# Nanobody design against an OmpA family protein from Rhizobiaceae

Target sequence: MASLHLTNYSAGVYQLSSSQRTAIEHFVHTFEDTGLTFVVNGFSSSTADHERNLALSTARAAAVSELLVRLGVANDKIEQRSFGERLFSGNAGDGQITQSVLIHAE

Starting nanobody, numbered sequentially along the chain: DVQLVESGGGLVQPGGSLRLSCAASESISDDDFMAWYRQGPGEQRELVAVIGGGDFKFYADSVKGRFTISRDNAKNMVYLLMSNLRPEDTAVYYCNRLLGGPWGQGTQVTVSS

All structures and binding changes described here are computed predictions, not laboratory measurements.

## 1. L98E

Leu98, in the nanobody's CDR3, rests against the target's helical residues Thr58 and Ala59. Replacing it with glutamate is predicted to be very harmful. No reliable complex emerges, probably because this small, largely nonpolar patch offers no partner for a buried charge.

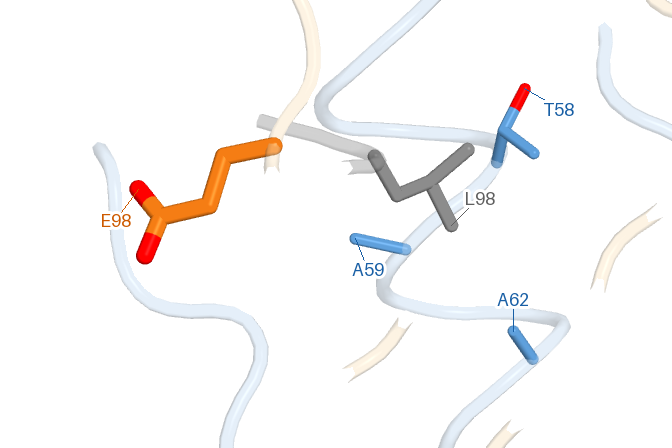
L98E overlaid on the baseline pose, with the old side chain gray, the new one orange and target Thr58, Ala59 and Ala62 blue. The close-ups each come from a single predicted structure, whose polar contacts are dashed; only those that persist from model to model count as bonds in the text.

## 2. L98P

Proline takes the place of the same leucine over target Thr58 and Ala59. This is predicted to be severely damaging, and the binding mode becomes uncertain. Proline is nonpolar, but it lacks leucine's reach and may distort the CDR3 backbone.

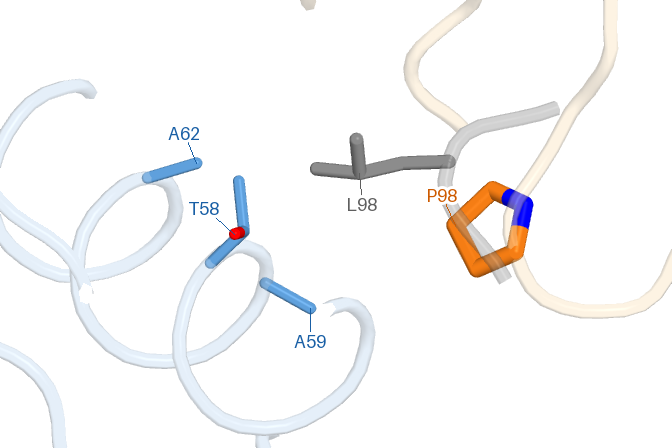
L98P overlaid on the baseline pose beside target Thr58, Ala59 and Ala62.

## 3. L98F/L99V

Leu98 changes along with its neighbor Leu99, which touches target Tyr14, Ala55, Leu56 and Ala59. The pair is predicted to be highly harmful, leaving no dependable pose. Both replacements are hydrophobic, so shape is the likely problem, though either mutation could be responsible.

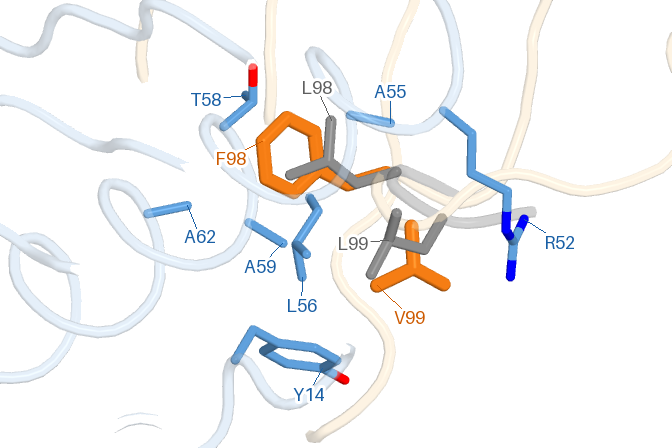
L98F/L99V overlaid on the baseline pose, with target residues including Tyr14, Leu56, Thr58 and Ala59.

## 4. F58N

The nanobody's Phe58, in CDR2, lies against Gln80 on a target strand. Asparagine here is predicted to be helpful, and the candidate becomes the baseline. Asn58 still touches Gln80. A small amide may suit this polar neighbor better than a phenyl ring, although no new hydrogen bond appears.

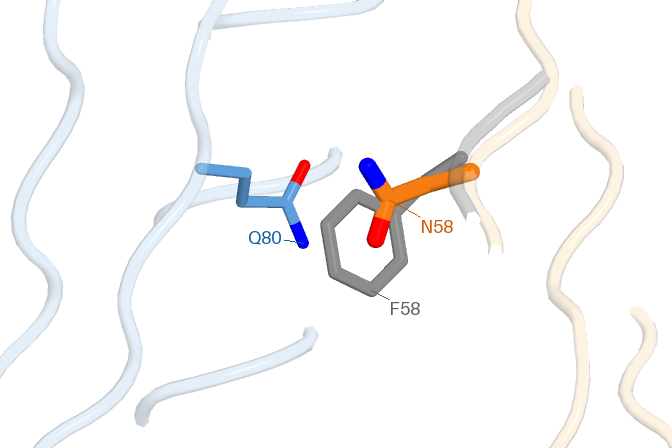
F58N next to target Gln80.

## 5. G53F/G54H

In CDR2, Gly53 hydrogen-bonds through its backbone to target Glu66, while Gly54 grazes target Val69 and Arg70. Giving both a ring is predicted to be very damaging. The nanobody has no convincing placement, perhaps because the rings crowd a close approach to the helix or disfavor the loop's shape.

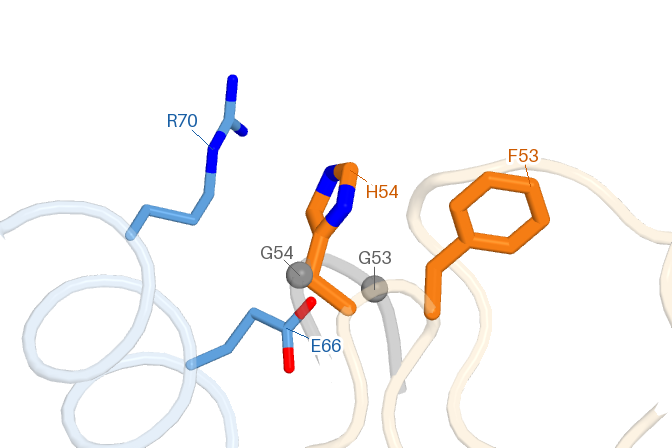
G53F/G54H with target Glu66 and Arg70.

## 6. G53Y

This candidate changes only Gly53, the backbone partner of target Glu66. Tyrosine is predicted to be strongly harmful, with no trustworthy pose. One ring at this position is thus enough to upset the model, which suggests that the backbone needs to lie close to the target.

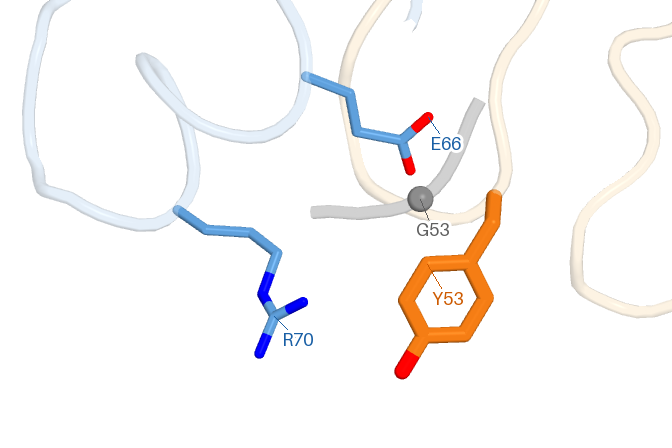
G53Y with target Glu66 and Arg70.

## 7. L99Y

In the current baseline, Leu99 touches target Tyr14, Arg52, Ala55, Leu56 and Ala59. The mutation to tyrosine is predicted to be harmful.

Tyr99 reaches target Gly12 but gives up Arg52 and Ala59. Over in CDR2, Asp55 and Lys57 lose their backbone hydrogen bonds to target Asn75, and Phe56 loses target Val69. The larger ring may shift the whole nanobody.

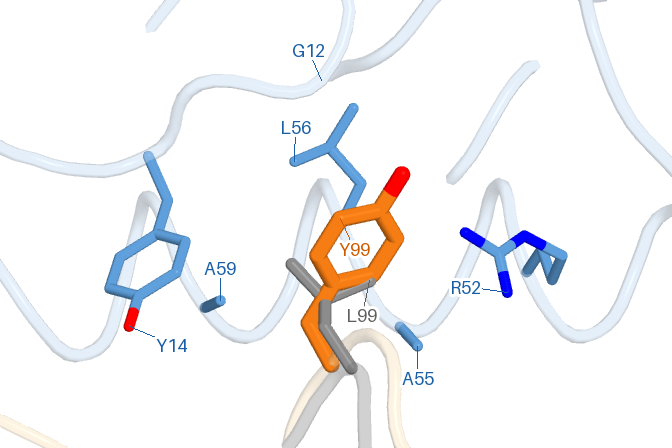
L99Y among target Gly12, Tyr14, Arg52, Ala55, Leu56 and Ala59.

## 8. K57L/L98W

Lys57 in CDR2 makes a backbone hydrogen bond to Asn75 in a target loop, and Leu98 covers target Thr58 and Ala59. Changing them together is predicted to be severely damaging, and no credible complex forms. Tryptophan may be too bulky against the helix, but its effect cannot be separated from that of K57L.

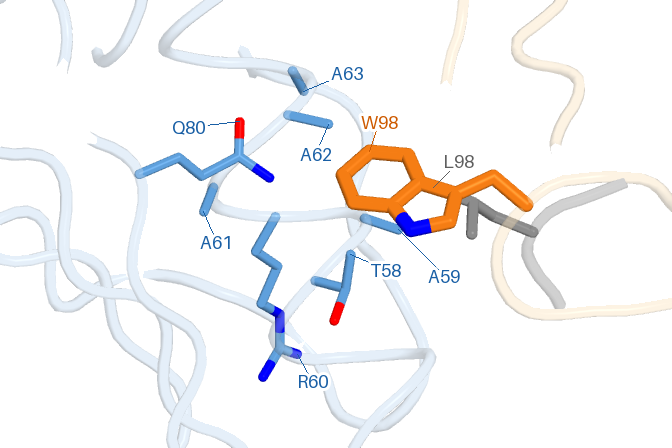
L98W overlaid on the baseline pose, with target residues including Thr58, Ala59, Ala62 and Gln80.

## 9. G54S/F56W

Gly54 only skims target Val69 and Arg70, whereas Phe56, also in CDR2, lies across target Ala62, Ser65, Glu66 and Val69. This combination is predicted to be damaging.

Ser54 hydrogen-bonds to target Glu66 and touches Arg70. Trp56 keeps the helix contacts and reaches target Gln80, while the nanobody's Asn58 loses that residue. The added contacts do not explain the setback, and neither mutation can be singled out.

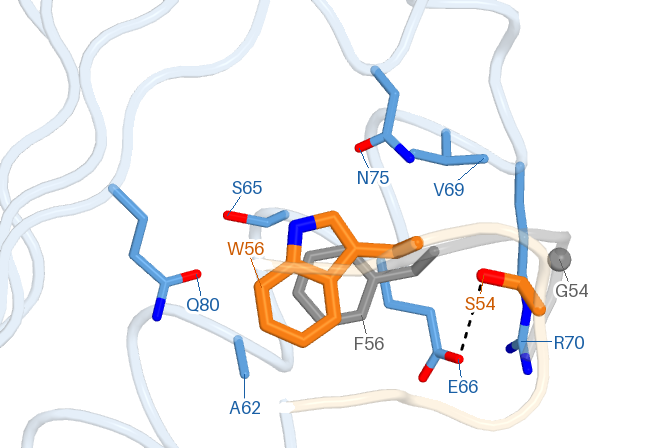
G54S/F56W with target residues including Glu66, Val69, Arg70 and Gln80.

## 10. G54P/L98R

Proline replaces Gly54 at the edge of target Val69 and Arg70, and arginine replaces Leu98 over target Thr58 and Ala59. The candidate is predicted to be very harmful, with its placement unresolved. A stiffened CDR2, a charge on the nonpolar patch, or both could be the cause.

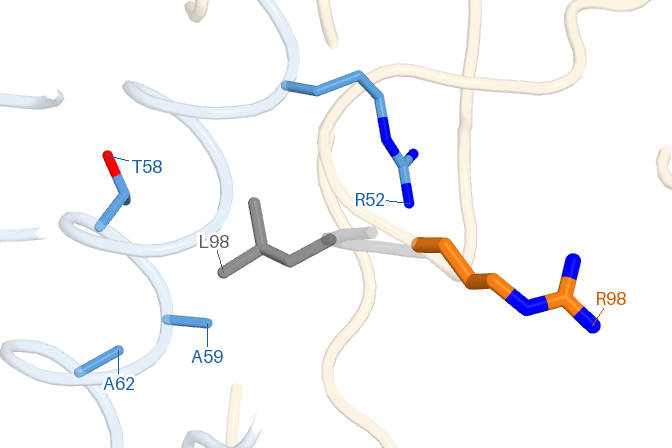
L98R overlaid on the baseline pose near target Arg52, Thr58, Ala59 and Ala62.

## 11. G54D

Here Gly54 alone, with its faint contact to target Val69 and Arg70, becomes aspartate. The mutation is predicted to be highly damaging, even though Asp54 forms a salt bridge with Arg70. That contact does not account for the result. The loop may need glycine's flexibility, or nearby target Glu66 may repel the new charge.

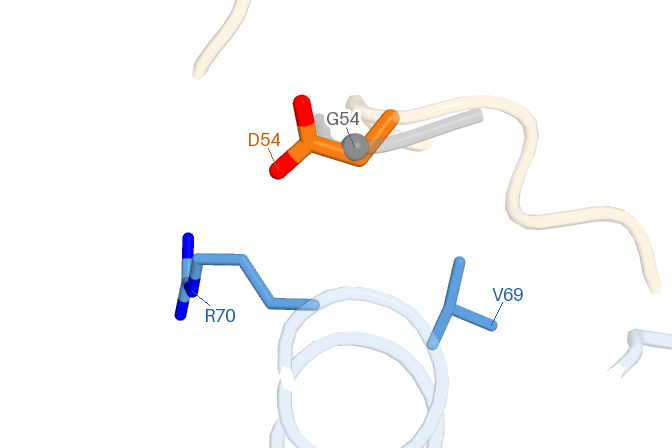
G54D beside target Val69 and Arg70.

## 12. F33Y/G52Y

Phe33 in CDR1 sits against target Tyr14, Ala62, Ala63 and Glu66, and Gly52 in CDR2 just brushes Glu66. Tyrosine at both sites is predicted to be strongly harmful and yields no reliable pose. There may be no room for a ring at 52 or a hydroxyl at 33, and the pair cannot tell these apart.

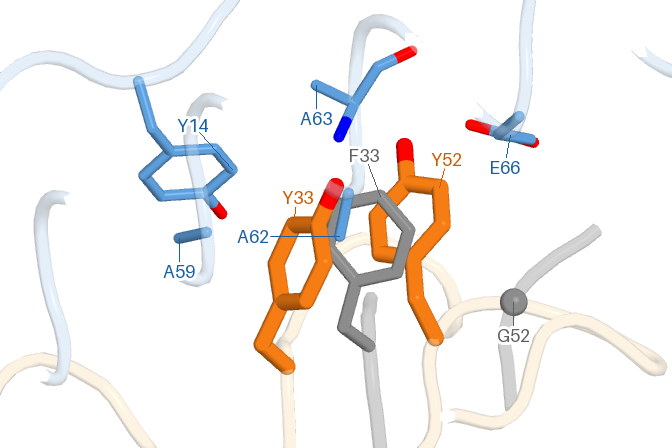
F33Y/G52Y with target Tyr14, Ala59, Ala62, Ala63 and Glu66.

## 13. F56L

Phe56 spans target Ala62, Ser65, Glu66 and Val69. Leucine in its place is predicted to be very damaging, leaving the complex ill-defined. Hydrophobicity alone seems insufficient, and a flat ring probably covers this stretch of helix better.

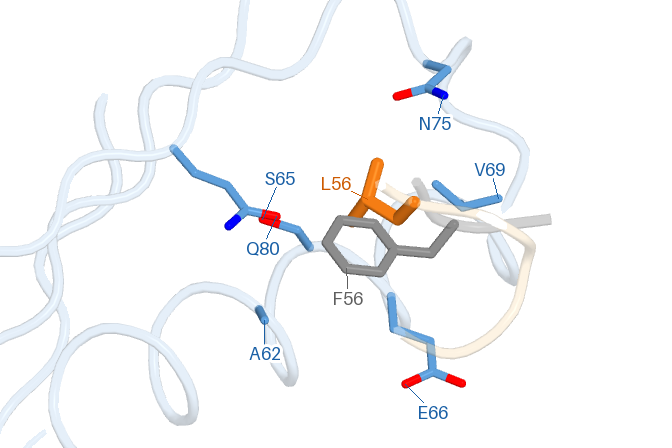
F56L with target residues including Ala62, Ser65, Glu66 and Val69.

## 14. F33I

Isoleucine replaces the ring that meets target Tyr14, Ala62, Ala63 and Glu66. It is predicted to be severely harmful, with no dependable binding mode. A shorter, branched side chain likely cannot fill the space between the target's tyrosine and alanines.

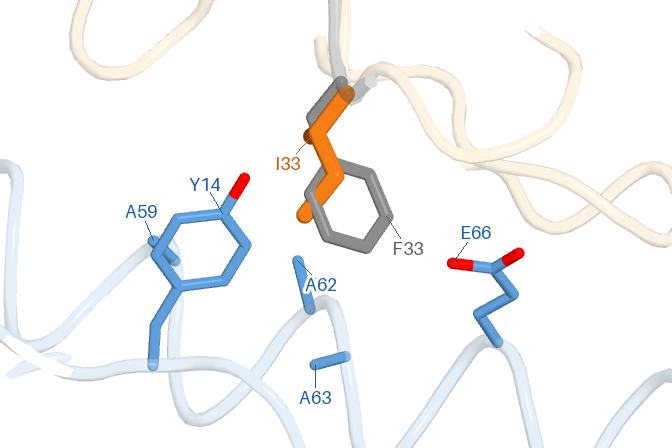
F33I with target Tyr14, Ala59, Ala62, Ala63 and Glu66.

## 15. K57T

Lys57 engages target Asn75 through a backbone hydrogen bond. Threonine is predicted to be advantageous and is carried into the baseline. The bond to Asn75 remains, and Leu99 gains a backbone hydrogen bond to target Arg52. Threonine favors extended backbones and may steady CDR2, though the local contacts show no clear cause.

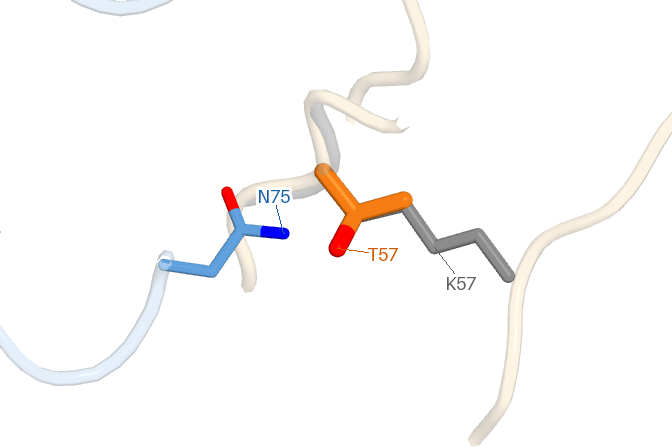
K57T beside target Asn75.

## 16. F56Y/N58H

Phe56 covers target Ala62, Ser65, Glu66 and Val69, while the nanobody's Asn58 touches target Gln80. Together, the mutations are predicted to be helpful, making this the new baseline.

Tyr56 keeps the helix contacts and adds a hydrogen bond to Gln80, against which His58 also rests. Leu99 loses its hold on target Arg52, including the hydrogen bond. The new bond to Gln80 is a plausible source of the gain, but histidine may contribute too.

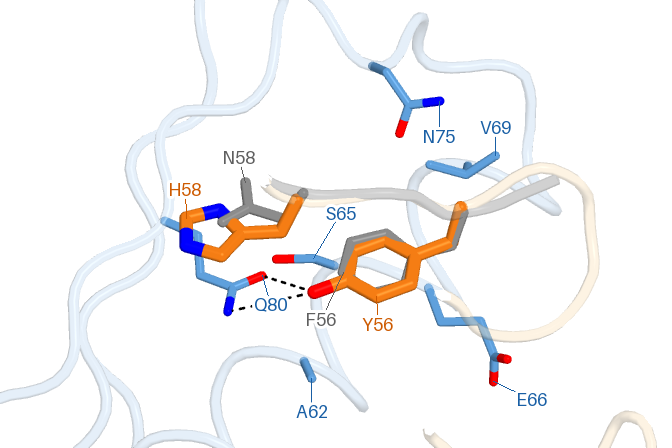
F56Y/N58H with target residues including Ala62, Glu66, Val69 and Gln80.

## 17. Y56V

Tyr56 now links the target's Ala62, Ser65, Glu66 and Val69 to its Gln80. Shrinking it to valine is predicted to be highly damaging, and no convincing pose remains. Valine offers neither the ring nor the hydroxyl, and the earlier leucine result suggests that losing the ring is enough.

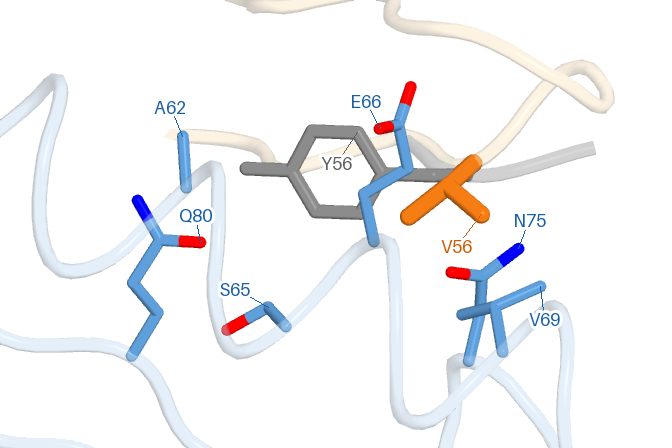
Y56V overlaid on the baseline pose, with target residues including Ala62, Glu66, Val69 and Gln80.

## 18. F33D

Aspartate replaces Phe33 against target Tyr14, Ala62, Ala63 and Glu66. This is predicted to be very harmful, with no credible placement. As with isoleucine, the likely cost is lost aromatic packing, here compounded by a negative charge near Glu66.

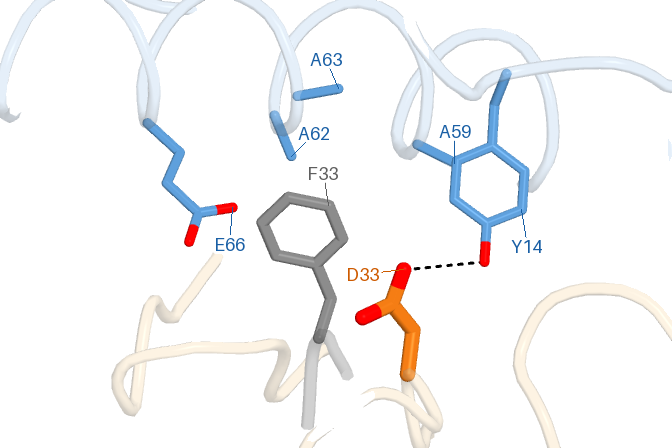
F33D with target Tyr14, Ala59, Ala62, Ala63 and Glu66.

## 19. D30W

Asp30 in CDR1 makes only glancing contact with target Glu66 and Arg70. Tryptophan is predicted to be damaging, so the baseline stands. Trp30 finds no consistent partner on the target. The aspartate may have helped through a weak attraction to Arg70 or by shaping CDR1.

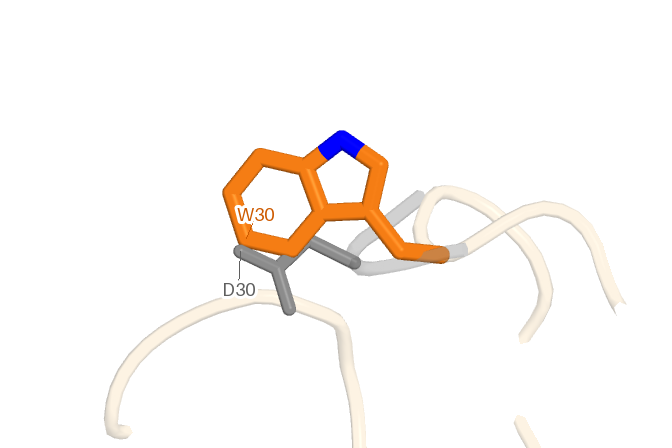
D30W, with no target residue close enough to be drawn.

## The final design and what the target wants

The best design is candidate 16, which differs from the start by F56Y/K57T/F58H. It is predicted to be a large improvement, and its interface is modelled with confidence.

Final sequence: DVQLVESGGGLVQPGGSLRLSCAASESISDDDFMAWYRQGPGEQRELVAVIGGGDYTHYADSVKGRFTISRDNAKNMVYLLMSNLRPEDTAVYYCNRLLGGPWGQGTQVTVSS

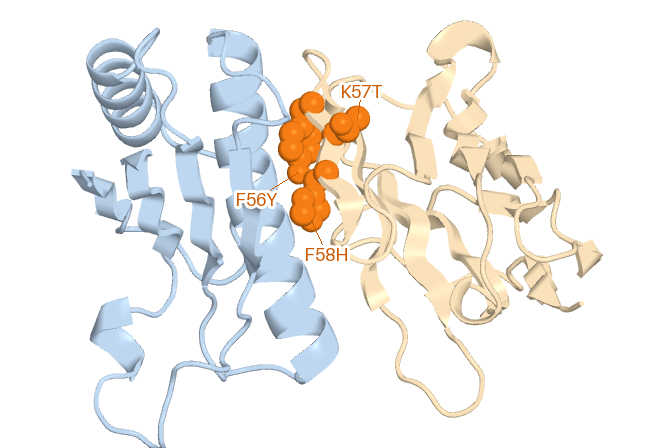
The final complex, with the target pale blue, the nanobody pale orange and the side chains changed from the start as orange spheres.

The predictions favor closely fitted nonpolar side chains on the target's alanine-rich helical surface. That means the nanobody's Phe33 against target Tyr14, Ala62 and Ala63, Leu98 on target Thr58 and Ala59, and Leu99 among target Tyr14, Ala55, Leu56 and Ala59. Nanobody position 56 is best served by an aromatic ring, with tyrosine also able to hydrogen-bond to target Gln80.

Around this core, the models favor polar contacts. The nanobody's Gly53 makes a backbone hydrogen bond to target Glu66, and its Asp55 and Thr57 do the same with target Asn75. Framework Arg45, never varied, pairs with target Glu51. All the predicted gains come from nanobody positions 56 to 58, with threonine preferred to lysine at 57 and a polar residue preferred to phenylalanine at 58.

The predictions argue against charge at nanobody positions 33 and 98, proline at 98, aliphatic replacements for the rings at 33 and 56, and large aromatics at 30 and 99. They also favor keeping the glycines at 52 to 54, although Gly52 was only changed as part of a pair. Even a new salt bridge or hydrogen bond from position 54 brings no predicted gain in the candidates tried.